# Mutating a minibinder against Streptococcus Cas5c

The target is the type I-C CRISPR-associated protein Cas5c from Streptococcus, possibly a single domain of it: MYRSRDFYVRVSGQRALFTNPATKGGSERSSYSVPTRQALNGIVDAIYYKPTFTNIVTEVKVINQIQTELQGVRALLHDSSADLSYVSYLSDVVYLIKCNFVWNEDRKDLNSDSLPAKHEAIMERSIRKGGRRDVFLGTRECLGLVDDISQEEYETTVSYYNGVNIDLGIMFH

The starting design is a 72-residue minibinder: SVRVIRRFPGAVVTEEDLGDGIVRLTLRGSEDNVSITITHVVPRSDAERAAEEIYRAYLELVEIYVAPRRRR

Backbone model:
């Protein structure tokens, strides 16, 4: 079964919000401390995705100390009044992500586009350009910056004081 | 120079002496196909308390990456 080579990216941003469902309905929204599986998949899909394949995130390194900041957010109510709500964002985040892709077994009708060299080259080029689409860190107000990194940089980068490395394994089909 | 200082359910914490009264704690734990490593550099006097805090952080990560998959 085909699996692409590994790709390595650094994703950074001033804020992130990986929404915790337990706080979604309250007056204060907060984030999980790290990107969820869904958020990681969304980040890599924004870099490059076609229905021909499925992106798989296999590892994540959380580089910066996990910190939060509270922000007041105004919303215009239906009667033109304003309401103030609070969001607790992760601040100054840096993630290193290891990923690859496999053919989408649910789209065998696209097998003529199952071309390893084509998609690997496009993925590599897309990473260098910072992604084909805007990359968001959990929500649309949280933009992510994408940088190309080498395998050596991925493997040797460490967080001096506080580091979290997560091996997510191979996704089940 | 690296030694085990605590064993928790599903995870082990090791200590590496960095000198000057400072140690690096490393928690290594796994659940299903997910492996998690958490590293803190702390004063030696804080090592036992830090190990417990790191384990609580590990359990939260298990809830994020493992628990939803087990619920269907």
């Amino acid at each position: 079964m085909y699996r692409s080579r590994d790709f390595y990216v650094r994703v950074s941003g001033q804020r992130a919000l990986f929404t915790n469902p337990a706080t979604k309905g309250g007056s204060e929204r907060s984030s999980y401390s790290v990107p969820t599986r869904q958020a990681l998949n969304g980040i890599v899909d924004a870099i490059y995705y076609k229905p021909t394949f499925t992106n798989i995130v296999t590892e994540v390194k959380v580089i910066n100390q996990i910190q939060t900041e509270l922000q007041g957010v105004r919303a215009l109510l239906h009667d033109s009044s304003a309401d103030l709500s609070y969001v607790s964002y992760l601040s100054d985040v840096v993630y290193l992500i290891k990923c690859n892709f496999v053919w989408n077994e649910d789209r065998k009708d696209l097998n003529s586009d199952s071309l390893p060299a084509k998609h690997e080259a496009i993925m590599e080029r897309s990473i260098r350009k910072g992604g084909r689409r805007d990359v968001f860190l959990g929500t649309r107000e949280c933009l992510g910056l994408v940088d190309d990194i080498s395998q050596e940089e991925y493997e040797t980068t460490v967080s001096y004081y506080n580091g979290v490395n997560i091996d997510l394994g191979i996704m089940f089909h | 120079s690296v030694r085990v200082i605590r064993r928790f359910p599903g995870a082990v914490v090791t200590e590496e002496d960095l000198g000057d009264g400072i140690v690096r704690l490393t928690l290594r734990g796994s659940e299903d196909n997910v492996s998690i490593t958490i590293t803190h550099v702390v004063p030696r006097s804080d090592a036992e308390r830090a190990a417990e805090e790191i384990y609580r952080a590990y359990l939260e990560l298990v809830e994020i990456y493992v628990a939803p998959r087990r619920r269907r």

The binder's fourth strand runs alongside target residues Tyr161 to Asp167, pairing with them through backbone hydrogen bonds. Beside it, the binder's helix covers the target's Tyr32 to Arg37 and reaches its Ile166 and Leu168. Both chains have a Val34, so watch which is meant.

All structures and changes in binding described here come from computation, and none was measured. Each trial mutates the working design, the best so far, and is compared with it.

## Trial 1: Leu61Ile

Leu61Ile leaves predicted binding about the same. Leu61, on the binder's helix, rests against target Val34. Isoleucine keeps that contact and adds target Ile166, while nearby contacts are both gained and lost. The position appears to accept either hydrophobic shape, and the working design keeps leucine.

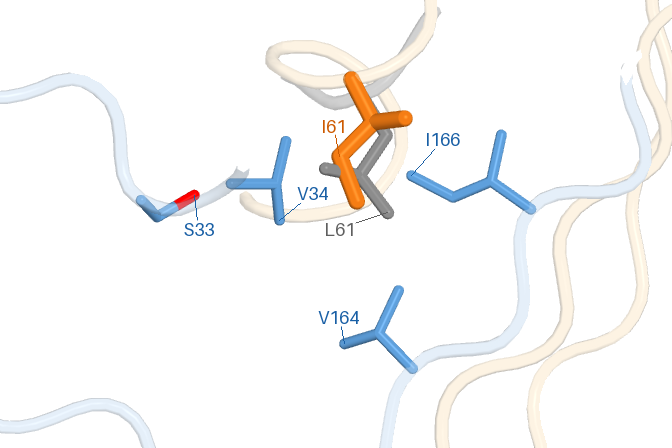
Leu61Ile near target Ser33, Val34, Val164 and Ile166, with the old side chain gray, the new one orange and the target's residues blue. These views use one predicted model apiece and draw its polar contacts as dashes; the discussion ignores those that don't recur across predictions.

## Trial 2: His40Asp

With His40Asp, the design is a much poorer predicted binder. His40, on the pairing strand, hydrogen-bonds to target Asn162. Aspartate instead forms a salt bridge with target Arg74 in a shifted pose. Binder Ile36 and Ile38 lose their packing, and Thr39 its backbone bond to target Gly163. The new charge pair seems a poor trade for a well-seated strand, so histidine stays.

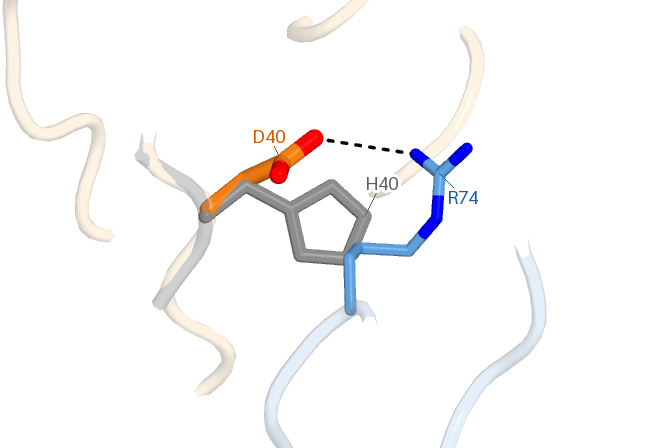
His40Asp and target Arg74, with the old binder laid onto the new pose.

## Trial 3: Thr39Val

Thr39Val gives a poorer predicted binder and is dropped. Both residues make the same backbone hydrogen bond from the strand to target Gly163, so the contacts do not explain the loss. Valine replaces threonine's hydroxyl with a methyl, and the polar group may suit this spot better.

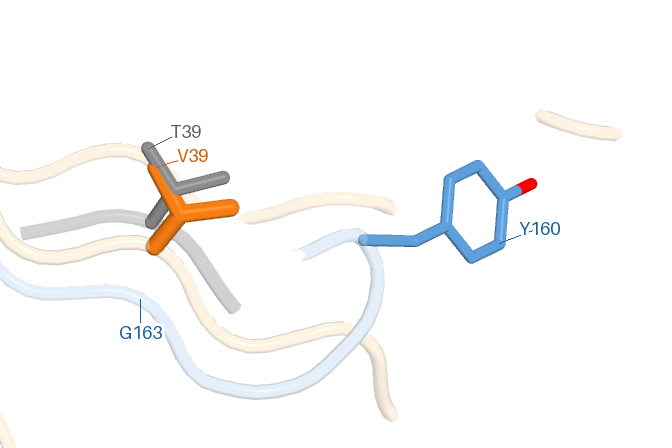
Thr39Val beside target Tyr160 and Gly163.

## Trial 4: Val34Ile

The Val34Ile variant is a poorer predicted binder. Binder Val34, early in the pairing strand, only grazes target Arg37 and Ile166 to Leu168. Isoleucine settles against Leu168, but binder Tyr65 loses its packing with target Pro35 and its backbone hydrogen bond to Arg37. The extra bulk may disturb that neighbour, and valine is retained.

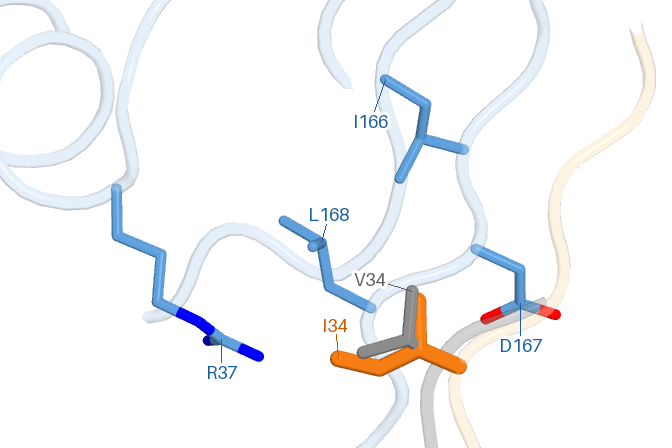
Val34Ile in the binder, near target Arg37, Ile166, Asp167 and Leu168.

## Trial 5: Val41Ser

Val41Ser makes a much poorer predicted binder. At the far end of the strand, Val41 both pairs with the backbone of target Tyr161 and presses against that residue. With serine, the complex cannot be modelled reliably. A small polar side chain probably gives up useful hydrophobic packing, and the mutation is discarded.

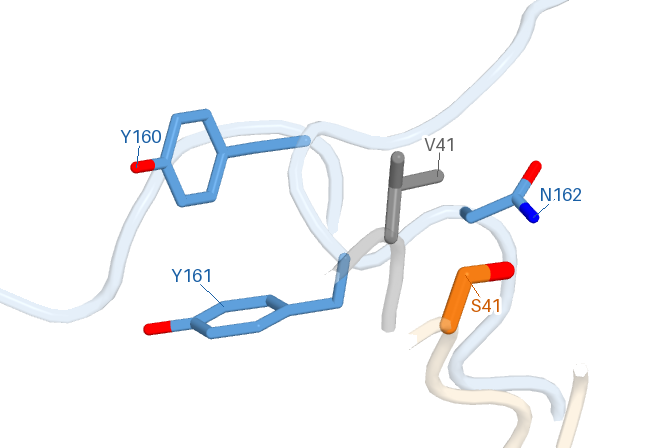
Val41Ser beside target Tyr160, Tyr161 and Asn162.

## Trial 6: Ile38Val

After Ile38Val, the design is a much poorer predicted binder. Ile38 lies mid-strand against target Val164, whereas valine, one carbon shorter, only brushes Gly163 and Val164. The position seems to need isoleucine's reach, which the working design keeps.

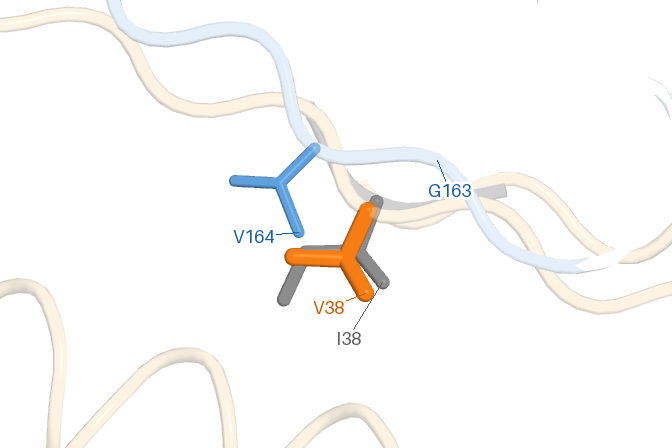
Ile38Val opposite target Gly163 and Val164.

## Trial 7: Ile64Leu

Ile64Leu yields a much poorer predicted binder. From the helix, Ile64 nestles among target Tyr32, Val34 and Thr36, while the leucine variant has no dependable placement. The two side chains match in size but branch at different carbons, which suggests that shape matters against this loop. Isoleucine remains.

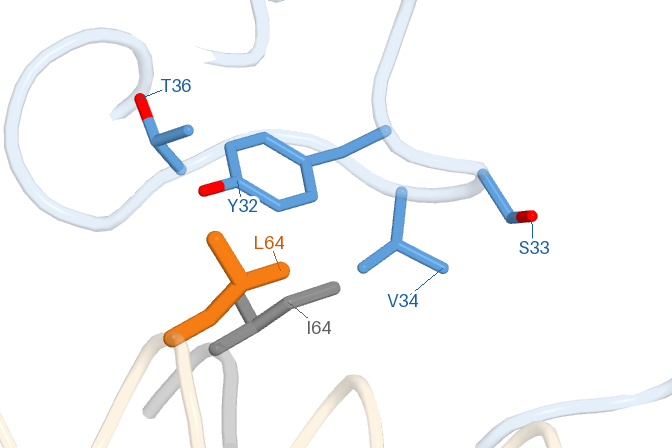
Ile64Leu against target Tyr32, Ser33, Val34 and Thr36.

## Trial 8: Val41Ala

The design carrying Val41Ala is a much poorer predicted binder. Alanine preserves the backbone bond and the contact with target Tyr161. Elsewhere, binder Thr39 and Leu61 gain contacts, while Ile64 loses target Val34 and Tyr65 loses Pro35. These exchanges do not clearly account for so large a drop. Together with serine, though, the result suggests that valine's bulk matters, and it stays.

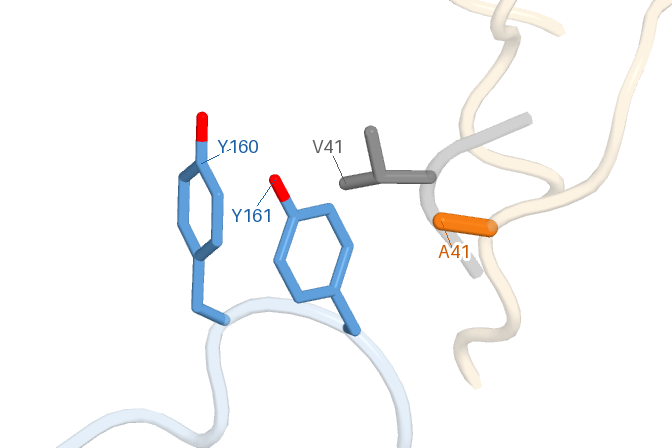
Val41Ala beside target Tyr160 and Tyr161.

## Trial 9: Tyr65Leu

Tyr65Leu produces a much poorer predicted binder. Tyr65 extends from the helix to touch target Val34 through Arg37, plus Ile166 and Leu168. It hydrogen-bonds to the backbone of Pro35, and its own backbone bonds to Arg37. With leucine, no trustworthy arrangement emerges. Lacking the ring and hydroxyl, leucine probably cannot bridge these parts of the site, so tyrosine is kept.

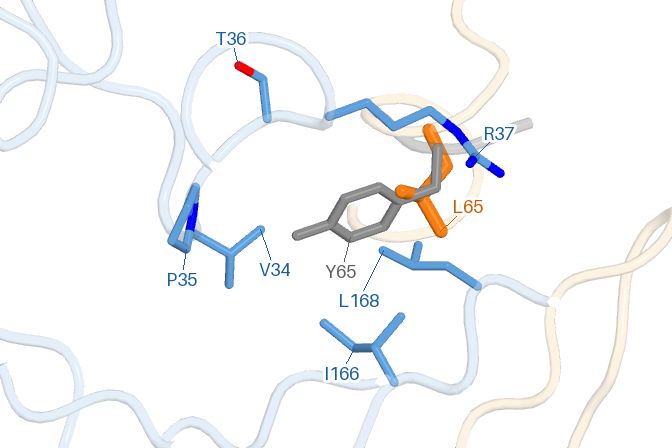
Tyr65Leu laid onto the earlier design's pose, with target Val34 to Arg37, Ile166 and Leu168.

## Trial 10: Leu61Gln

Leu61Gln results in a much poorer predicted binder and is set aside. Where leucine meets target Val34, glutamine introduces a polar amide, and the binder's position becomes uncertain. Burying an amide without hydrogen-bond partners is costly. Since isoleucine is tolerated, hydrophobicity looks like the requirement here.

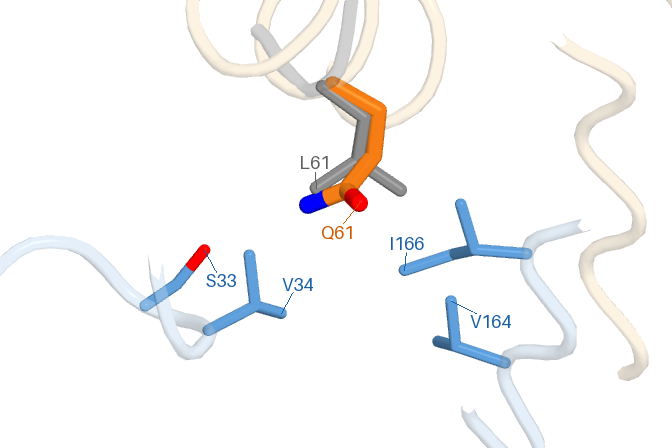
Leu61Gln laid onto the earlier design's pose, with target Ser33, Val34, Val164 and Ile166.

## Trial 11: Ile38Ser

With Ile38Ser comes a much poorer predicted binder. The contact with target Val164 gives way to one with Tyr32, in a different pose altogether. As with valine, shortening this side chain appears to remove support for the strand pairing. Ile38 is retained.

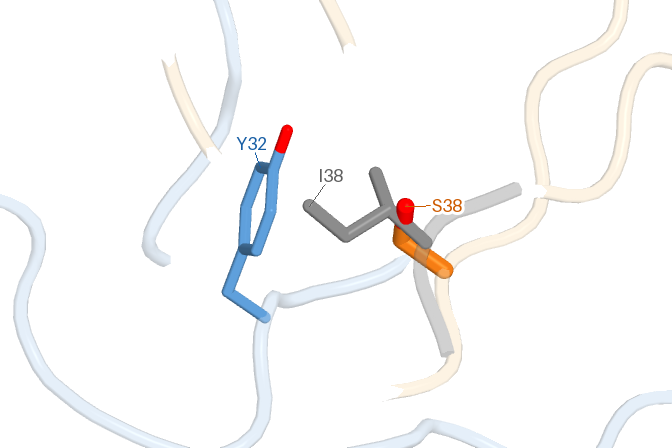
Ile38Ser and target Tyr32, with the old binder laid onto the new pose.

## Trial 12: Ala57Leu

Ala57Leu gives a better predicted binder. Ala57, on the helix, has no consistent contact with the target, but leucine reaches target Ile66. One turn along, binder Glu60 now touches target Ser33 and hydrogen-bonds to its side chain and backbone. Binder Ile36 loses target Ile166, and Ile64 loses target Val34. The added hydrophobic contact plausibly outweighs those losses, and Leu57 joins the working design.

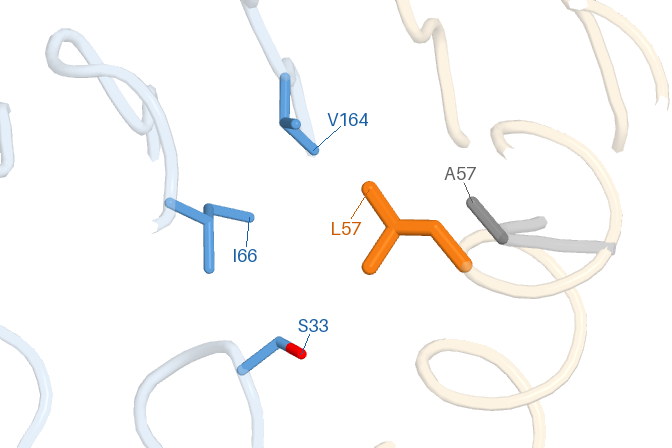
Ala57Leu near target Ser33, Ile66 and Val164.

## Trial 13: Asn33Asp

Adding Asn33Asp makes a better predicted binder. In the working design, this loop residue just before the pairing strand only skims target Asp167 to Gly169. Aspartate does likewise and also grazes Ile170, while binder Glu60 loses its packing against target Ser33. The contacts offer no clear reason for the gain. Asp33 is carried forward with Leu57.

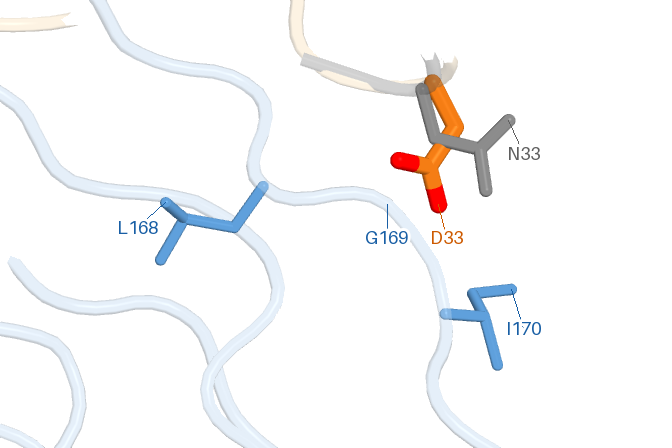
Asn33Asp near target Leu168, Gly169 and Ile170.

## Trial 14: Leu57Met

Predicted binding is essentially unchanged by Leu57Met. Methionine reaches from the helix to target Ile66 just as leucine does, suggesting that length and hydrophobicity matter more here than exact shape. The working design keeps Leu57.

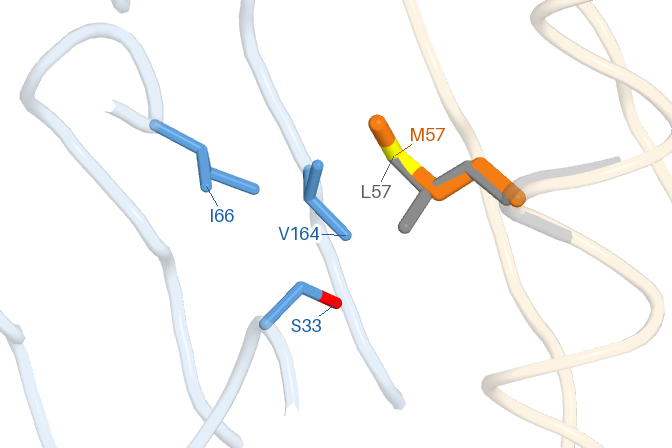
Leu57Met near target Ser33, Ile66 and Val164.

## Trial 15: Val34Tyr

Val34Tyr turns the design into a much poorer predicted binder. Binder Val34 by now lies against target Leu168, and with tyrosine no convincing bound pose is found. Isoleucine cost something here and this larger ring costs more, a pattern consistent with limited room. Valine stays.

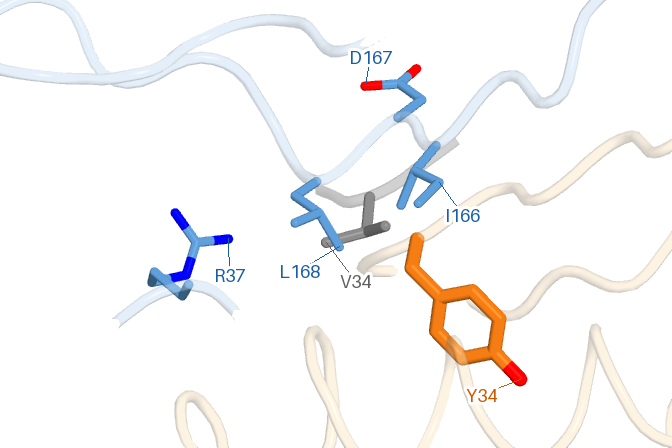
Val34Tyr in the binder, near target Arg37, Ile166, Asp167 and Leu168.

## Trial 16: Glu60Lys

The Glu60Lys variant is about as good a predicted binder as the working design. Lysine gives up the hydrogen bonds from the helix to target Ser33 and finds no lasting partner. Binder Leu61 also loses a contact with target Ile166. Neither those bonds nor the negative charge appears essential, but without a gain Glu60 remains.

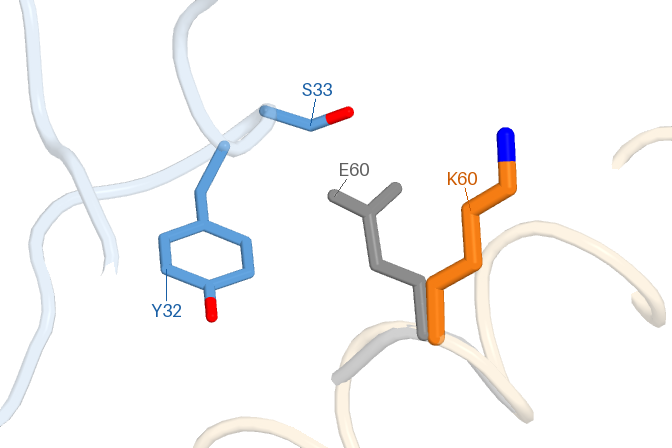
Glu60Lys beside target Tyr32 and Ser33.

## Trial 17: Glu60Asp

Glu60Asp leaves a much poorer predicted binder. Aspartate also loses the bonds to target Ser33, but the lysine result shows that this alone is unlikely to be the cause. Here binder Val41 loses its backbone bond to target Tyr161 and Tyr65 loses Pro35 and Thr36, although His40 gains contact with Tyr161. Aspartate favors helices less than glutamate or lysine does, so it may unsettle the helix and, through it, the wider interface. The mutation is not kept.

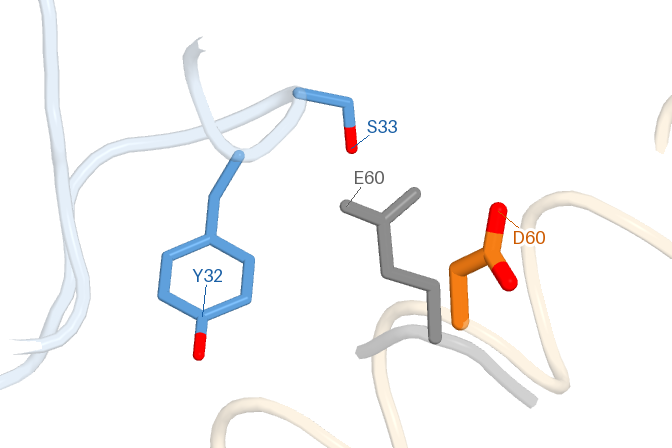
Glu60Asp beside target Tyr32 and Ser33.

## The final design

The best design overall carries Asn33Asp/Ala57Leu: SVRVIRRFPGAVVTEEDLGDGIVRLTLRGSEDDVSITITHVVPRSDAERAAEEIYRLYLELVEIYVAPRRRR

It is a much better predicted binder than the starting design, and its interface is modelled with confidence.

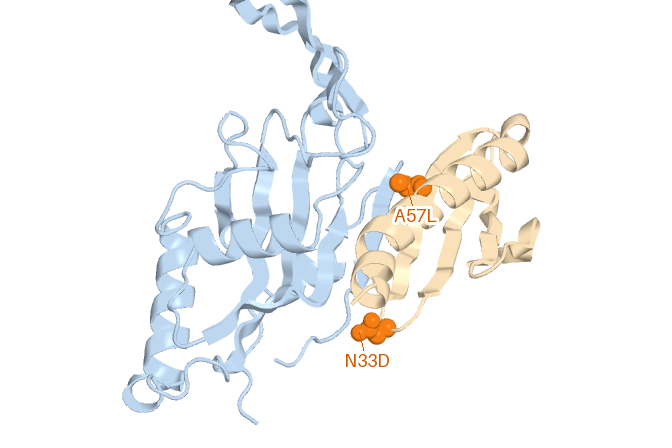
The whole final complex, with the target pale blue, the binder pale orange and the side chains changed by Asn33Asp/Ala57Leu as orange spheres.

## What this target wants from a binder

The predictions favor a strand whose Ser35, Thr37, Thr39 and Val41 pair with the backbone of target Asp167, Asn165, Gly163 and Tyr161. Its side chains matter too: compact valine at 34 beside target Leu168, isoleucine at 38 against Val164, and valine at 41 against Tyr161. Threonine is preferred to valine at 39, and histidine at 40 supplies a hydrogen bond to target Asn162.

On the helix, they favor Tyr65 bridging the target's Val34 to Arg37 and its Ile166 and Leu168, with Ile64 against target Tyr32 and Thr36. Position 61 takes leucine or isoleucine against target Val34 and Ile166, and position 57 takes leucine or methionine to reach target Ile66. Glutamate and lysine both serve at 60. In the binder's loop, aspartate at 33 is favored for reasons that remain unclear.

The changes to avoid, by these predictions, are larger side chains at binder position 34, smaller ones at 38 or 41, a polar one at 61, leucine at 64 or 65, and aspartate at 40 or 60.